Client: The target is a bacterial hydantoinase B/oxoprolinase domain-containing protein: MCAAGEGGNTGITIGGYDADRNPFIFVEFVCGSWGGRYDKDGIEGITNWCENLCNTPVEVVEAEHPVRIEQYGFVPDTGGAGKFRGGLALIRDYRLLEEEAVLQVRSDRRRFLPYGLQGGKPGTPSLNILNPDGEHRVLPTQFTMTMKRGDLLRHIMPGGGGYGVPWERDIERVLDDLRNEKITPEYARKAYGVVVDPVTLEVDEAATAALRQQMQREHQQ

The starting minibinder is: SPPLSPRFLEAMRQLRQLAREAEAVSSPDARRELRFQAAEIVMANPNFALELGYVMMARRRAAARSPEARREYDEMMRGFRNLSIYVVGAELQ

Structure prediction before any mutation:
């Protein structure tokens, strides 16, 4: 039984030389979040920087990098909706601390979203933004450019696709997503037909039942 | 198409040789020179991180204890491979 579409793949390299001509390289690969399956939600992706790269010299891997991760986490509302949800999008912010470096990014899923299955919704697109609190320049999925000191690359991974129709997701699982801040109350209502008090997260059972019935009727048309 | 490019395989061969040399030296200057060489090898291959991702997922697959985990790593490996092929095709246009 196939999983829904996975949330893409990204390779990031930041390299250059410091003022003393010492080289630095930062290499990271990110596995996208997994799609939902017939019996379970997708899991979130993983990153792998500073880990021992098999047969790569330890001195290269463990060398200090002038790259600071200023944000690392999951973006709410980005797992494709479904009876079993896709994994959430990762967000990572890479700040360059040295005068300049070459940034090489190879990513996917900007235009072709991770597909849903069996009525599940697609995941979310990838996004590369240079200096999100400044010029806010949206970059393509694959590129090479020069970063300057203080530049910040925000990379948002795709979220995985959902499996099964969203209004069949167990309400308790939707509540767990809310409690773990994987979705917002507005998204729970719009995507899953679950109405909650936004402060207490108490379910309005009558409103939820009515909304889910409406979503099911609209799907059948 | 093969999942790993000849350029990447040569880069890994060179990096493995540098790792062996690094085990034999303790001088900071000698280690810095090895880092120079490694950095140049990595940066000369703009797809290095994608192909490394493929290799690392293959290693995790080989260690996986369940058919489900192996299938999931196969899908990740396919993702890195497909993106690597796409990038090469776009560059040849």
């Amino acid at each position: 039984m196939c999983a829904a579409g996975e949330g893409g793949n990204t390779g990031i390299t930041i390299g250059g030389y410091d003022a003393d001509r010492n080289p630095f390289i930062f290499v990271e690969f990110v596995c996208g979040s997994w799609g939902g399956r017939y019996d379970k939600d997708g899991i979130e992706g993983i990153t792998n920087w500073c880990e021992n790269l098999c047969n790569t010299p330890v001195e290269v891997v463990e060398a200090e990098h002038p790259v600071r991760i200023e944000q690392y986490g999951f973006v709410p509302d980005t797992g494709g909706a479904g009876k079993f949800r896709g994994g959430l999008a990762l967000i990572r912010d890479y700040r360059l601390l040295e005068e300049e470096a070459v940034l090489q990014v190879r990513s996917d899923r900007r235009r072709f979203l991770p597909y849903g299955l069996q009525g599940g919704k697609p995941g979310t697109p990838s996004l590369n933004i240079l200096n999100p609190d400044g010029e806010h320049r949206v970059l393509p999925t694959q590129f090479t450019m020069t970063m300057k000191r203080g530049d910040l690359l925000r990379h948002i991974m795709p979220g995985g696709g959902g499996y099964g129709v969203p209004w069949e997701r167990d309400i308790e699982r939707v509540l767990d997503d809310l409690r773990n801040e994987k979705i917002t109350p507005e998204y729970a209502r719009k995507a899953y037909g679950v109405v909650v008090d936004p402060v207490t997260l108490e379910v309005d059972e009558a409103a939820t039942a009515a909304l889910r019935q409406q979503m099911q009727r609209e799907h059948q048309q | 198409s093969p999942p790993l490019s000849p350029r990447f395989l040569e880069a890994m061969r060179q990096l493995r040789q540098l790792a062996r040399e690094a085990e034999a030296v303790s001088s900071p200057d000698a280690r810095r020179e090895l880092r120079f060489q490694a950095a140049e090898i990595v940066m000369a291959n703009p797809n290095f991180a994608l192909e490394l991702g493929y290799v690392m997922m293959a290693r995790r697959r080989a260690a996986a204890r369940s058919p489900e985990a192996r299938r999931e790593y196969d899908e990740m490996m396919r993702g890195f491979r497909n993106l690597s092929i796409y990038v090469v095709g776009a560059e040849l246009q």

Consultant: However plausible they seem, all structures and binding effects here are computed, not measured.

Client: What does Ala49Trp do to the binder?

Consultant: The calculation disfavors it. Ala49, in helix 3, rests against the target's Gly11, and with tryptophan no reliable binding pose emerges. The large ring probably lacks room so near the target's backbone.

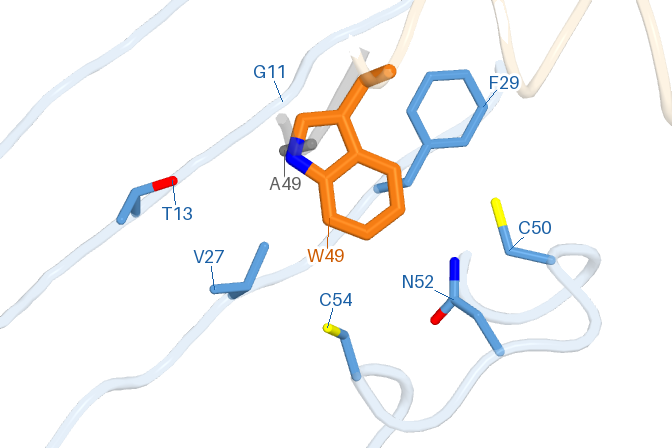
Ala49Trp, old side chain gray and new orange, with target residues including Gly11 and Phe29 in blue. In every panel, a dashed line is a polar contact in that particular model; a bond that most other predictions lack is treated as absent in the text.

Client: What about Arg32His with Phe36Leu?

Consultant: This pair is disfavored too. In helix 2, Arg32 hydrogen-bonds to the target's Asn22, and Phe36 lies against its Tyr17 and Pro23. The mutant cannot be placed confidently. Shorter side chains may miss those partners, but either substitution could be responsible.

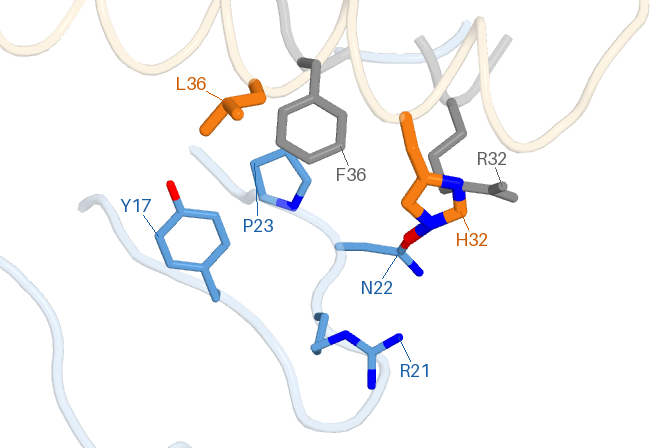
Arg32His and Phe36Leu beside target Tyr17, Asn22 and Pro23.

Client: And Met12Lys, Phe36Gln and Val42Leu together?

Consultant: They are disfavored, and the pose is uncertain. Met12 only grazes target Thr56, while Phe36 covers target Tyr17 and Pro23, and Val42 meets target Ile25. Added polarity or altered shape may disturb this largely nonpolar packing.

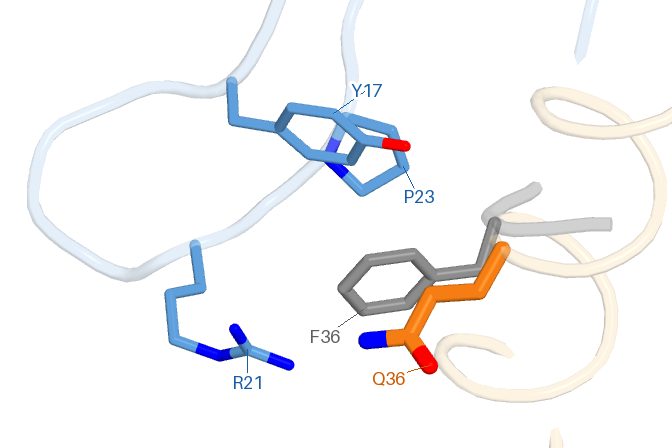
Phe36Gln overlaid on the parent's pose, near target Tyr17 and Pro23.

Client: How does Leu50Ile fare?

Consultant: The calculation favors it, so it becomes the parent sequence. Leu50, in helix 3, touches target Thr10, Gly11 and Arg106, whereas isoleucine keeps only Arg106. That arginine gains contact with binder Leu83 but loses its salt bridge to binder Glu91. Branching nearer the backbone may fit better, though the contacts alone don't explain the gain.

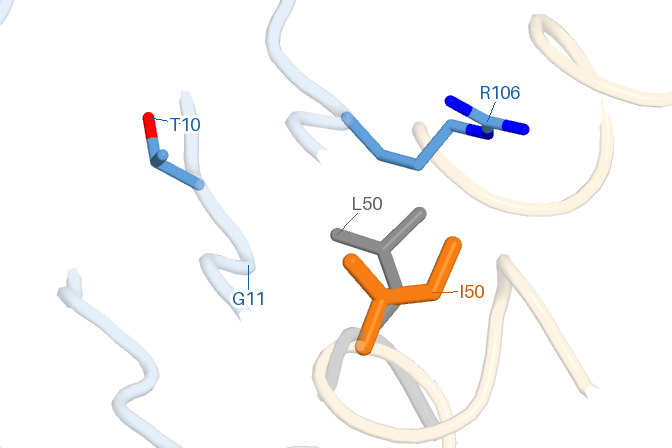
Leu50Ile with target Thr10, Gly11 and Arg106.

Client: What happens with Leu15Tyr and Glu75Gln?

Consultant: The calculation is indifferent, so the parent sequence stays. Position 15 loses a marginal contact with target Pro57. In helix 4, Glu75 forms a salt bridge with target Arg37 but sits near the like-charged target Glu6. Glutamine instead touches Glu6 and target Trp34, so losing both attraction and repulsion may even out.

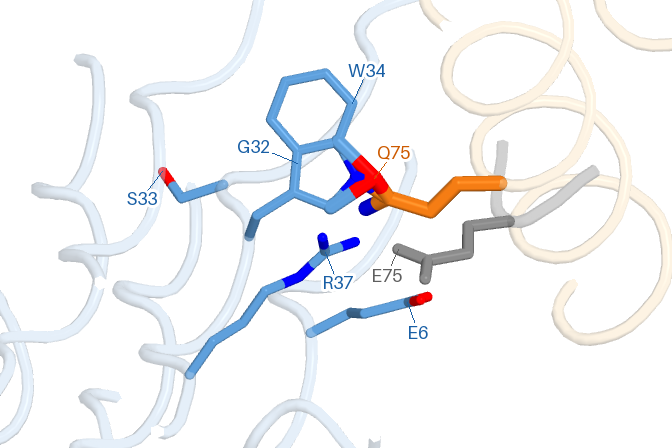
Glu75Gln among target Glu6, Trp34 and Arg37.

Client: And Leu83Phe?

Consultant: It is disfavored. This helix 4 position keeps target Arg106, Ser107 and Asp108 but loses Asn9. Binder Ile50 changes partners and binder Phe80 leaves target Cys31, suggesting that the ring displaces its neighbors.

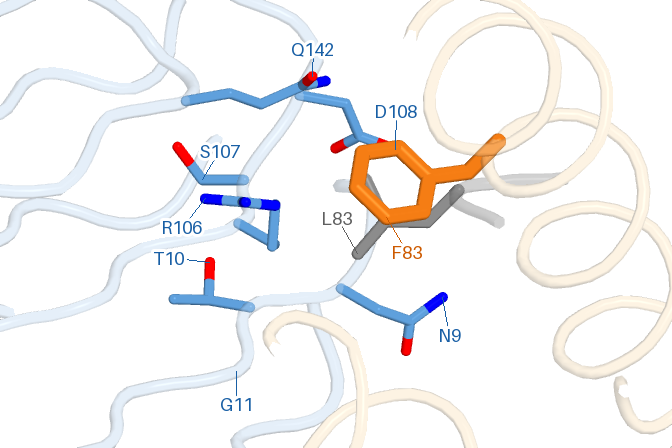
Leu83Phe near target Asn9, Arg106, Ser107 and Asp108.

Client: What comes of Phe36Arg with Val87Thr?

Consultant: This mutant is favored and becomes the parent sequence. Arg36 retains target Tyr17 and Pro23, plausibly through its long aliphatic stem, and Thr87 retains target Arg106 and Gln142. Further along the binder's tail, Ala90 gains backbone hydrogen bonds to target Gln142 and Thr144. That may explain the gain, but neither substitution can be credited alone.

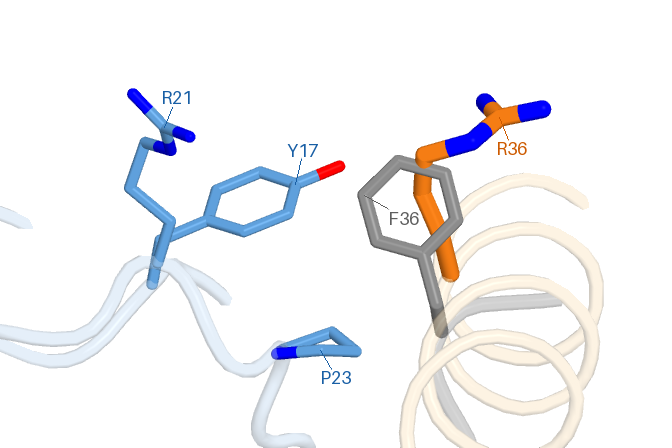
Phe36Arg beside target Tyr17, Arg21 and Pro23.

Client: What does Glu75Arg do?

Consultant: It is neither favored nor disfavored, and the parent sequence stands. Here Glu75 merely brushes target Glu6, so there seems little to lose. Arginine comes near the like-charged target Arg37 without evident cost.

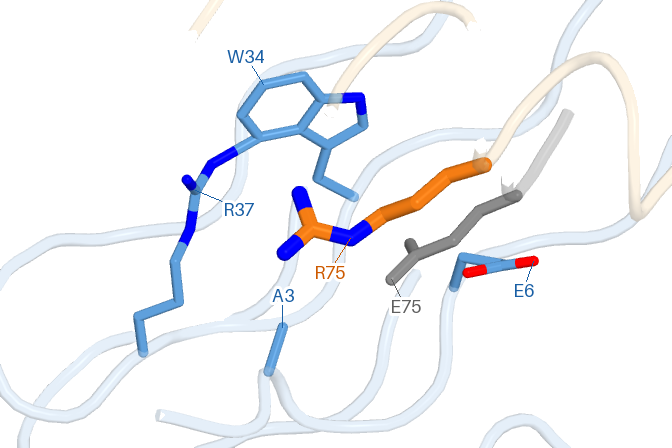
Glu75Arg with target Glu6, Trp34 and Arg37.

Client: And Val88Pro?

Consultant: The calculation has no preference, so valine stays. This tail position trades a glancing contact with target Gln142 for one with target Arg106. Binder Thr87 gains a backbone hydrogen bond to Arg106 but leaves Gln142, perhaps an even exchange.

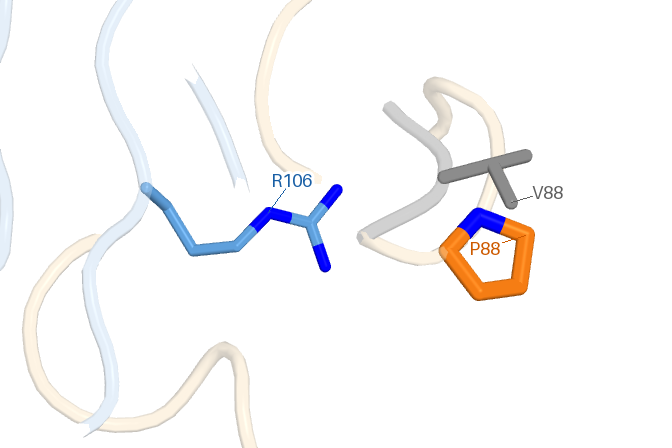
Val88Pro near target Arg106.

Client: How about Gly53Met, Met57Trp and Gly89Ala?

Consultant: They are strongly disfavored, with no dependable pose. In the parent, Gly53 skims target Phe29, Met57 meets target Cys31, and Gly89 lightly touches target Arg106, Gln142 and Phe143. Enlarging two helix 3 residues may crowd the interface, though the tail could also miss its flexible glycine.

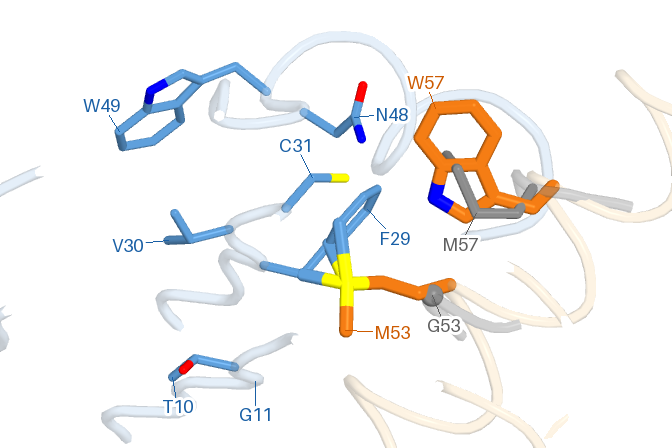
Gly53Met and Met57Trp near target Phe29, Cys31 and Trp49.

Client: What about Ala58Val?

Consultant: The calculation disfavors it. Neither residue makes steady target contact, yet binder Leu52 and Met56 lose target Phe29, which binder Ile50 picks up. The effect looks indirect, perhaps because valine suits a helix less well than alanine.

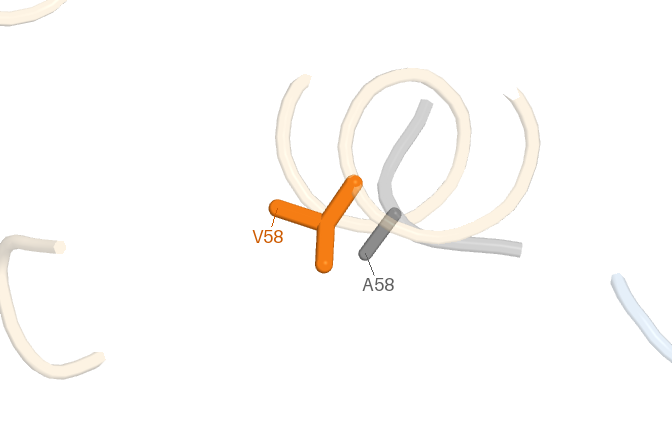
Ala58Val, with no target residue close enough to draw.

Client: And Arg60Met, Glu72Arg and Gly79Ile?

Consultant: The combination is disfavored. Met60 gains target Trp49 and Leu53, and Ile79 settles against target Glu6 and Asn9. Position 72 keeps target Trp34, but reversing its charge removes the salt bridge to target Arg37, which may outweigh the added packing.

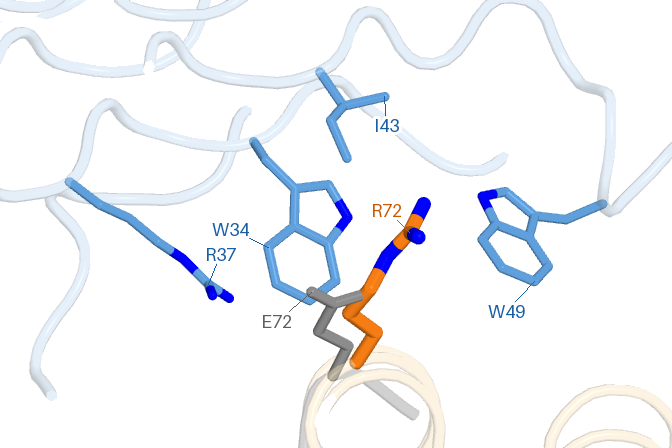
Glu72Arg beside target Trp34 and Arg37.

Client: How does Met56Ile compare?

Consultant: It comes out about level and is not kept. Isoleucine preserves the contact with target Phe29 and adds target Asn52, but binder Ala90 loses its backbone hydrogen bonds. Gains and losses may cancel.

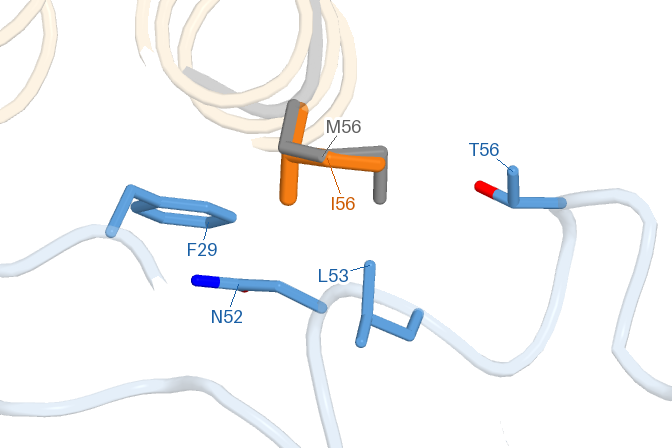
Met56Ile with target Phe29 and Asn52.

Client: What of Pro46Leu with Gly79His?

Consultant: The calculation strongly disfavors them and finds no convincing pose. Pro46, in a loop, only grazes target Gln104 and Arg106, as Gly79 does target Asn9. Proline's rigidity or glycine's small size may matter more than those contacts.

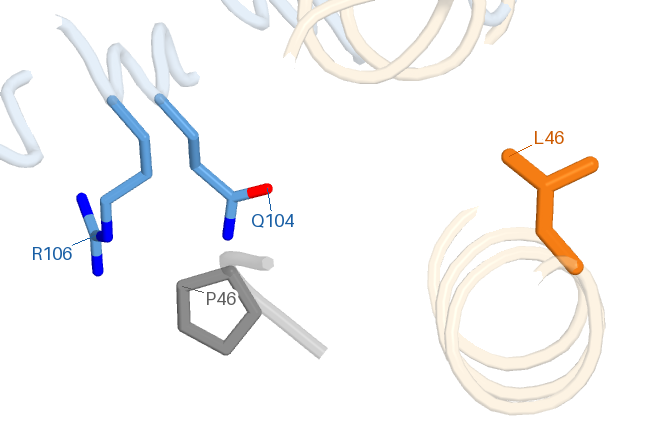
Pro46Leu overlaid on the parent's pose, near target Gln104 and Arg106.

Client: And Phe80Glu?

Consultant: It is heavily disfavored. Phe80, in helix 4, nestles against target Asn9, Phe29 and Cys31, and the mutant has no trustworthy pose. Glutamate probably sacrifices aromatic packing while placing a charge against a mostly nonpolar patch.

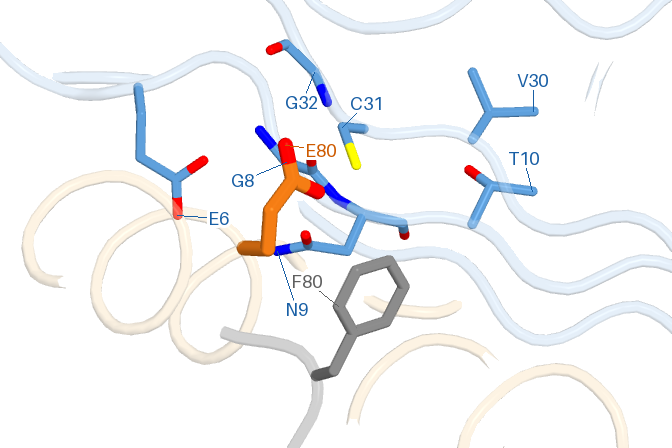
Phe80Glu overlaid on the parent's pose, near target Glu6, Asn9 and Cys31.

Client: What do Met57Gln, Glu75Arg and Val88Pro do together?

Consultant: They are favored, and all three enter the parent sequence. The pose shifts: position 57 moves from target Cys31 to Cys50, Arg75 has no steady partner, and Pro88 lies against target Phe26 with a backbone hydrogen bond to target Trp49. Binder Ile50 adds target Thr10, Gly11 and Phe29. Glu75Arg and Val88Pro are each neutral alone, so the gain may come from Gln57 or from the combination.

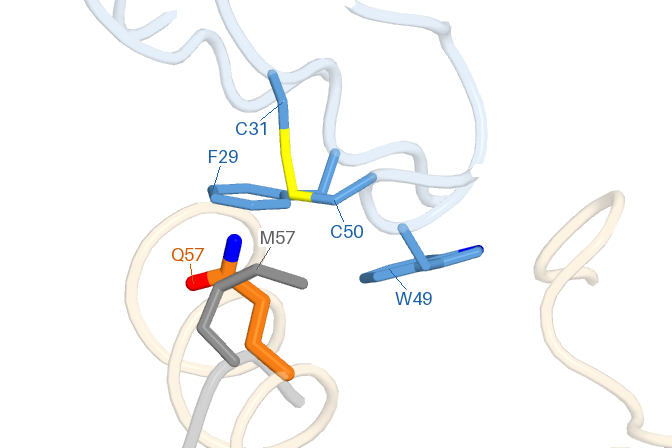
Met57Gln among target Phe29, Cys31, Trp49 and Cys50.

Client: What about Ala90Val?

Consultant: The calculation disfavors it. Ala90 rests on target Trp49, whereas valine scarcely reaches target Arg92. The pose moves and binder Ser84 loses its backbone hydrogen bond to target Ile25, suggesting that extra bulk unseats the tail.

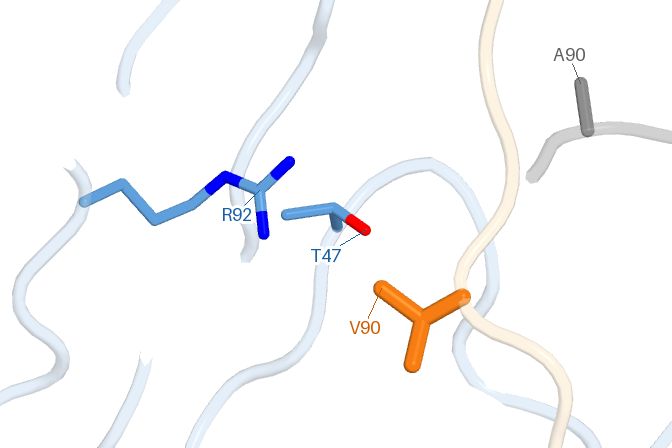
Ala90Val near target Thr47 and Arg92, with the old binder overlaid on the new pose.

Client: And Gln57Ala?

Consultant: That substitution is disfavored. Alanine loses target Cys50, the binder shifts, and its Ile50 leaves target Thr10 and Gly11. Glutamine's reach seems to help hold helix 3 in place.

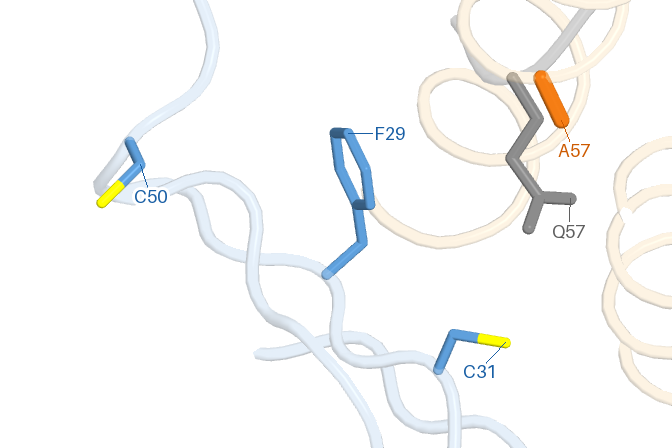
Gln57Ala with target Phe29, Cys31 and Cys50.

Client: Which design is best overall?

Consultant: The one carrying Phe36Arg, Leu50Ile, Met57Gln, Glu75Arg, Val87Thr and Val88Pro. It is strongly favored over the start, with a confidently predicted interface: SPPLSPRFLEAMRQLRQLAREAEAVSSPDARRELRRQAAEIVMANPNFAIELGYVMQARRRAAARSPEARREYDRMMRGFRNLSIYTPGAELQ

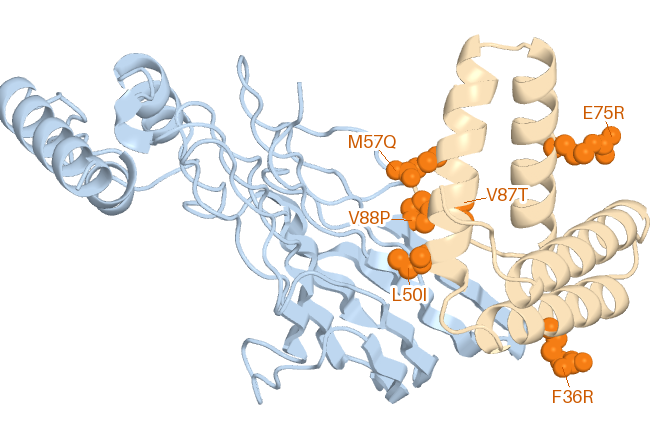
The final complex, target pale blue and binder pale orange, with substituted side chains as orange spheres.

Client: What does this target want from a binder?

Consultant: The predictions favor a nonpolar center with polar contacts around it. On binder helix 2, Ala39, Val42 and Met43 cover target Ile25, with Met43 also reaching target Val102 and Gln104. On helix 3, small Ala49 and branched Ile50 fit by target Gly11, Leu52 and Met56 meet target Trp49, and Gln57 reaches target Cys50. Binder Arg32, Asn47 and Tyr54 hydrogen-bond to target Asn22, Arg106 and Asn9 respectively, and binder Arg60 forms a salt bridge with target Glu51. In the tail, Ser84 and Tyr86 pair backbones with the target strand carrying Ile25 and Val27, while Pro88 and Ala90 rest on target Phe26 and Trp49. Many of these roles are inferred from the modelled structure alone.

The predictions argue against tryptophan at binder position 49, valine at 58 or 90, phenylalanine at 83 and alanine at 57. Glutamate at 80 is especially disfavored, at least in the earlier pose, where that position touches the target.